Designing a minibinder against a DUF922 domain-containing protein from Nonlabens

Target sequence: MMKLAWCFVFLLVLNSNPSEYFTYADHPVLTWEDFKGVPPQNTRHFASVNTGIAYNYEVKILNGDFHLSYEVESQFYPQLSWKKNIQESSRDLLAHEQLHWDISEIYARKLRTALSKYRPRKSYKTDLNEIFQKIESERRKLQKQYDRETNHGINKEEQARWYIKIKEQLFKTTHL

Starting binder, 78 residues: MIIKLIIKLLKKSSGGSISLDDDLIEDILQQFGLDEDEVYNEDKWAYVELEDENTLNIYIYDIDTGKPLKISIELGDI

The site on this Nonlabens protein spans a strand region, a hydrophobic patch at Tyr77 and Leu80, and a helix bearing Phe132, Arg139, Arg140 and Lys144. All structures and outcomes here are computational predictions, not measurements. Each mutant is compared with the template, meaning the best binder so far.

1. Isoleucine 18 to valine ranks about the same. In the binder's first strand, isoleucine only grazes target Ile53, Ala54 and Tyr77, while valine rests against Tyr77. The smaller branched side chain seems adequate, but is not kept.

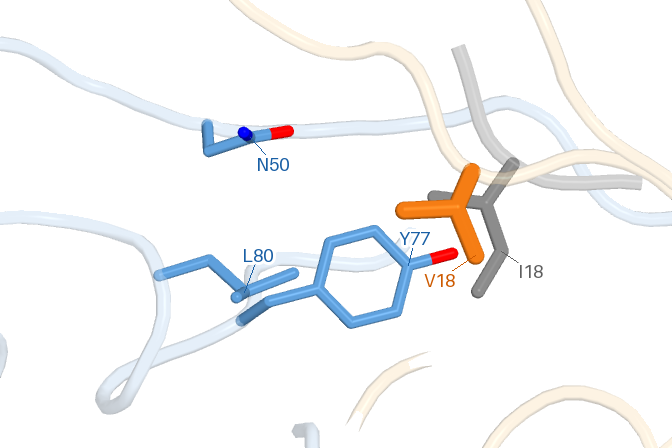
Isoleucine 18 to valine, with the old side chain (gray) overlaid on the new pose (side chain orange) near target Asn50, Tyr77 and Leu80 (blue). These views use one predicted model apiece and draw its polar contacts as dashes; the description keeps to bonds found in a majority of the models.

2. Isoleucine 18 to alanine ranks far lower, and no reliable pose emerges. Since valine is tolerated, the position probably needs more hydrophobic bulk or strand preference than alanine offers.

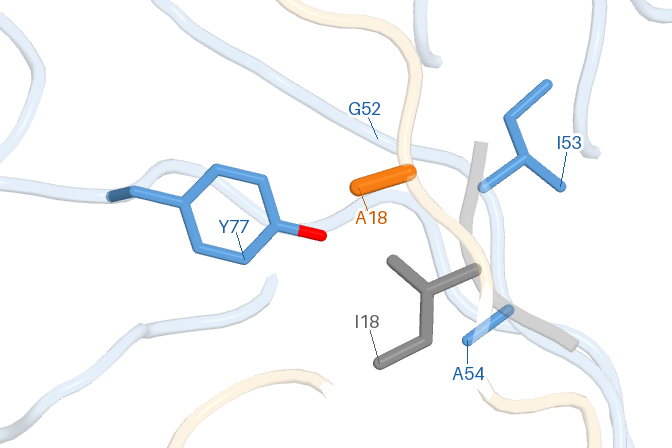
Isoleucine 18 to alanine, beside target Ile53, Ala54 and Tyr77.

3. Serine 19 to glutamate leaves the ranking essentially unchanged. Serine hydrogen-bonds to target Glu136; glutamate instead forms a salt bridge with Arg139 and a backbone bond with Thr51. Binder Trp45, Tyr47 and Tyr61 lose contacts, perhaps offsetting the gain. Serine stays.

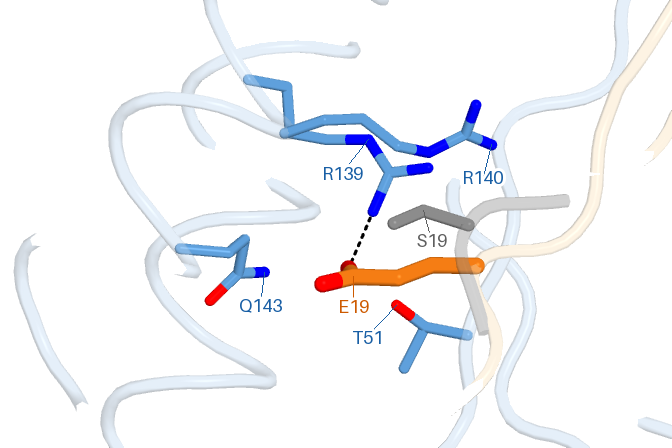
Serine 19 to glutamate, overlaid near target Thr51, Arg139, Arg140 and Gln143.

4. Aspartate 21 to asparagine is computed to be neutral. This loop residue trades salt bridges with target Arg139 and Arg140 for a hydrogen bond to Ser48. A new backbone bond between binder Gly15 and target Tyr55 may compensate. The template keeps aspartate.

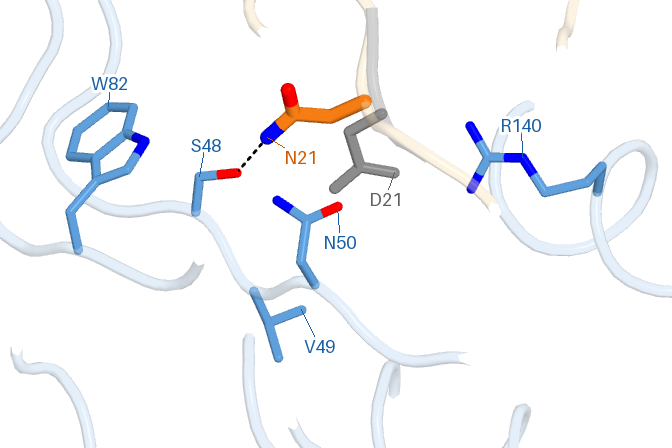
Aspartate 21 to asparagine, overlaid near target Ser48, Asn50 and Arg140.

5. Leucine 20 to histidine is computed to be unfavorable. Leucine lies against target Tyr77, whereas the mutant cannot be placed with confidence. A polar ring is probably a poor substitute in that hydrophobic contact.

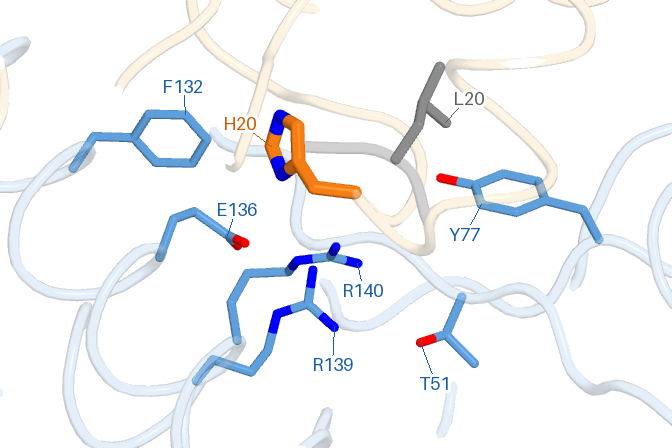
Leucine 20 to histidine, among target Tyr77, Phe132 and Arg140.

6. Glycine 16 to lysine ranks level with the template and is dropped. Glycine, in the first strand, sits at the edge of target Tyr55 and Asn56, and lysine finds no lasting partner.

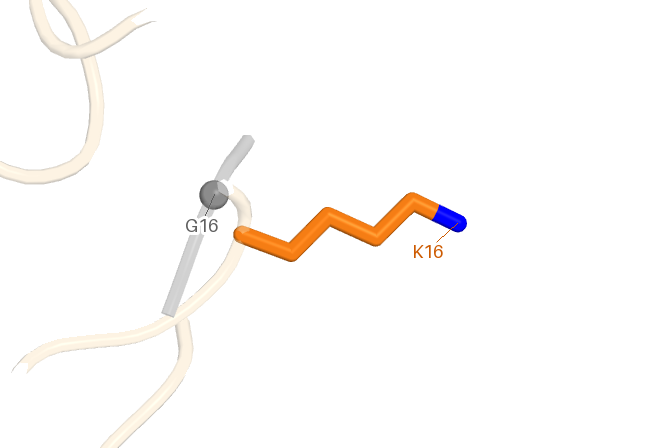
Glycine 16 to lysine, overlaid, with no target residue close enough to draw.

7. Serine 13 to glutamate makes little difference to the ranking. The loop serine skims target Asn56, while the longer glutamate hydrogen-bonds to Gln75. Elsewhere, binder Tyr47 loses its packing with target Phe132, possibly balancing the gain. The starting design remains the template.

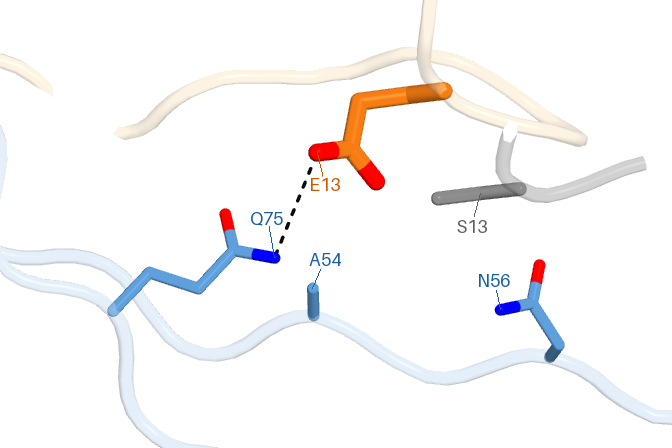
Serine 13 to glutamate, near target Ala54, Asn56 and Gln75.

8. Isoleucine 63 to glycine ranks lower. This loop isoleucine leans on target Lys141 and Lys144, and without it the pose is uncertain. Lysine has a long hydrocarbon stem, so even this charged surface plausibly rewards a hydrophobic partner.

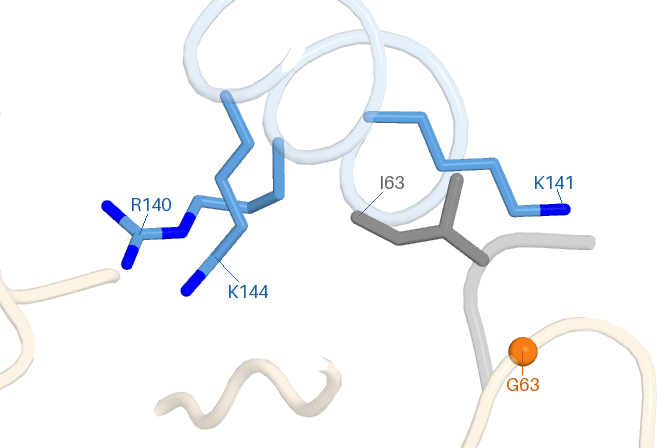
Isoleucine 63 to glycine, beside target Arg140, Lys141 and Lys144.

9. Leucine 24 to methionine ranks far higher and becomes the template. From the binder's second helix, leucine touches target Asn50, whereas methionine reaches Tyr77 and Leu80. Binder Ile2 and Leu5 also settle onto target Tyr77, although binder Lys8 loses its salt bridge with target Glu20. The flexible, unbranched side chain may let the helices fit better around the hydrophobic patch.

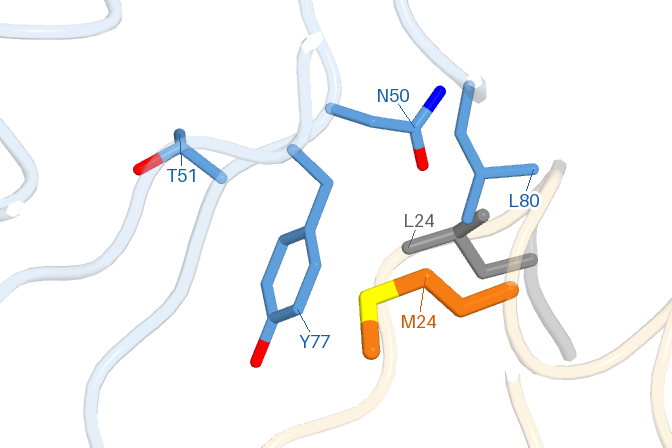
Leucine 24 to methionine, near target Asn50, Tyr77 and Leu80.

10. Glycine 16 to arginine is computed to be strongly unfavorable. Where glycine made only glancing contact, arginine forms a salt bridge with target Glu73. However, binder Ser14 loses hydrogen bonds to target Tyr57 and Glu58, and binder Ile2 leaves target Tyr77. The new charge pair apparently cannot repay those losses.

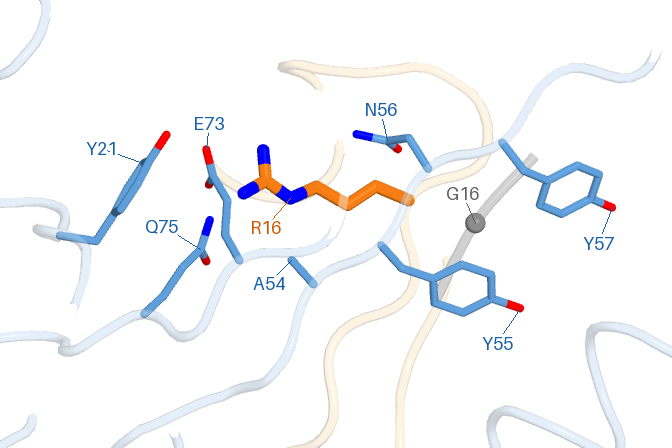
Glycine 16 to arginine, among target Tyr55, Asn56, Tyr57 and Glu73.

11. With serine 13 to asparagine, the design ranks far lower. The residue moves from target Asn56 to Ala54, and the pose shifts, taking binder Ile2 and Leu5 off target Tyr77. Glutamate was tolerated on the earlier template, so this sensitivity may depend on how the binder now sits.

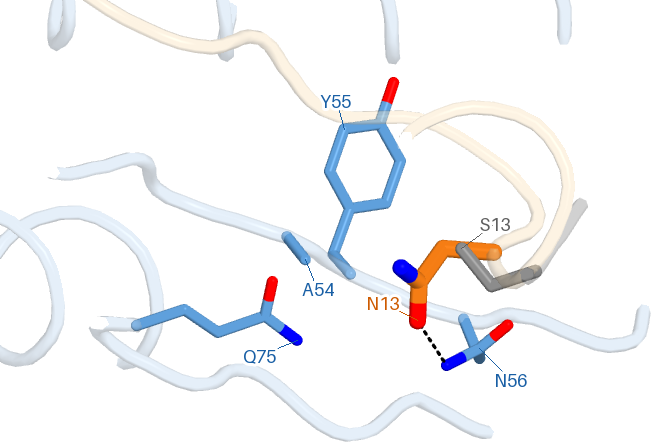
Serine 13 to asparagine, overlaid near target Ala54, Asn56 and Gln75.

12. Serine 17 to valine ranks far below the template. Serine pairs backbone to backbone with target Tyr55 and touches Phe132; valine retains only Phe132 as the binder shifts. Valine usually suits strands, but its branching may crowd this spot.

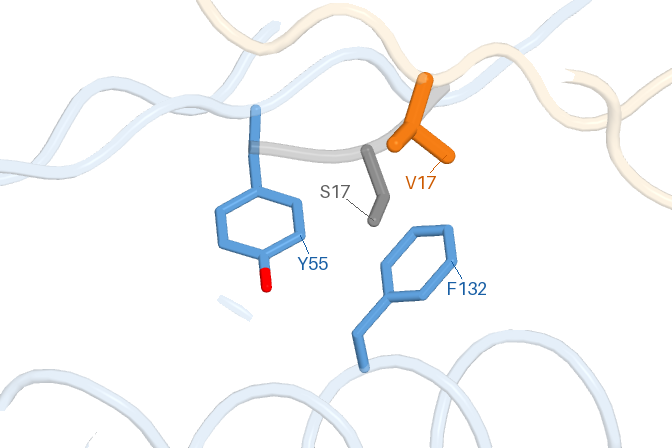
Serine 17 to valine, beside target Tyr55 and Phe132.

13. Lysine 12 to alanine is computed to be highly unfavorable. This first-helix lysine has no stable target contact, and alanine merely brushes target Glu20 and Tyr21. The pose changes and binder Ile2 and Leu5 lose target Tyr77, but the local contacts do not explain why.

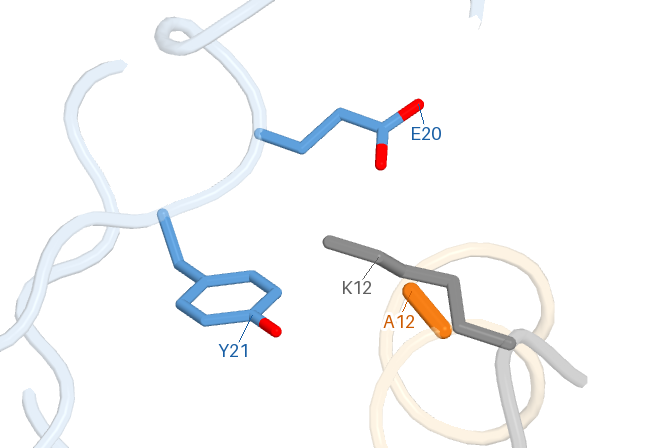
Lysine 12 to alanine, overlaid near target Glu20 and Tyr21.

14. Methionine 24 to glycine ranks higher and is carried forward. Methionine's packing with target Tyr77 and Leu80 gives way to faint contact with Asn50 and Leu80. Binder Ser13 gains a hydrogen bond to target Asn56 and binder Ser19 engages target Phe132 and Glu136, while bonds to target Ile53 and Glu58 are lost. With both methionine and glycine ahead of leucine, removing branched bulk may matter more than filling the patch.

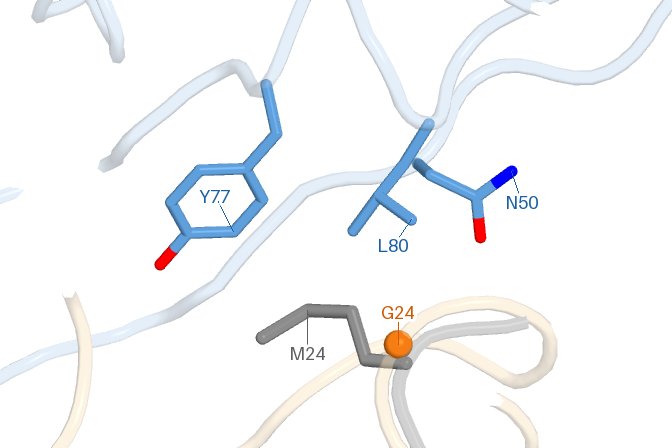
Methionine 24 to glycine, near target Asn50, Tyr77 and Leu80.

15. Glycine 16 to arginine, on this new template, ranks lower. Arginine lies against target Asn56, which glycine scarcely reaches, but binder Ser14 again loses its bond to target Tyr57, and binder Asp64 loses its salt bridge with target Lys144. Lysine was neutral in the starting design, so a long side chain may be costly only in the later binding arrangements.

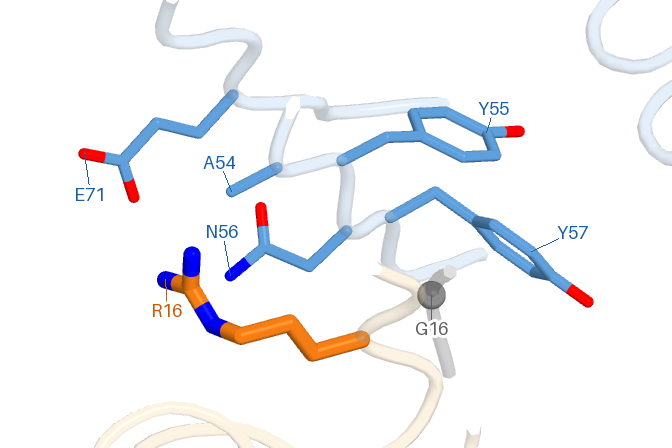
Glycine 16 to arginine, among target Tyr55, Asn56, Tyr57 and Glu71.

The best design is mutant 14, which ranks far higher than the start and differs from it only by leucine 24 to glycine: MIIKLIIKLLKKSSGGSISLDDDGIEDILQQFGLDEDEVYNEDKWAYVELEDENTLNIYIYDIDTGKPLKISIELGDI

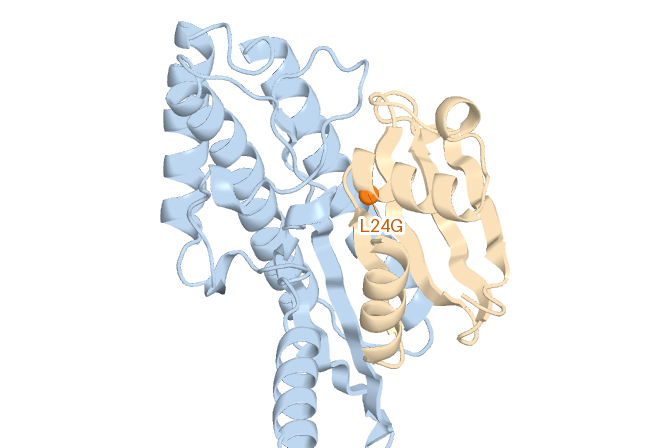
The final complex, with the target pale blue, the binder pale orange and the leucine 24 to glycine site marked in orange spheres.

The predictions favor a binder strand paired along the target's strand. In the confidently modelled final interface, the backbones of binder Gly15, Ser17, Ser19 and Asp21 bond to target Tyr57, Tyr55, Ile53 and Thr51, respectively. In this arrangement, small residues are preferred at binder positions 13, 16 and 17. Earlier mutants point to branched hydrophobic side chains at 18 and 20, and glycine does best of those tried at 24.

Around that strand, the favored design places aliphatic binder residues Ile2, Leu5 and Leu20 against target Tyr77. Binder Trp45 and Tyr47 lay aromatic rings along the target helix, and binder Ile63 covers its long basic side chains. Acidic binder residues Asp21, Asp22, Asp43 and Asp64 meet target Arg139, Arg140 and Lys144, though the charge at 21 was dispensable in the starting design.

The predictions disfavor stripping hydrophobic bulk from binder positions 18 or 63, putting histidine at 20, or trimming Lys12 to alanine. They also argue against gaining a side-chain contact at the expense of the hydrogen bonds along the target strand.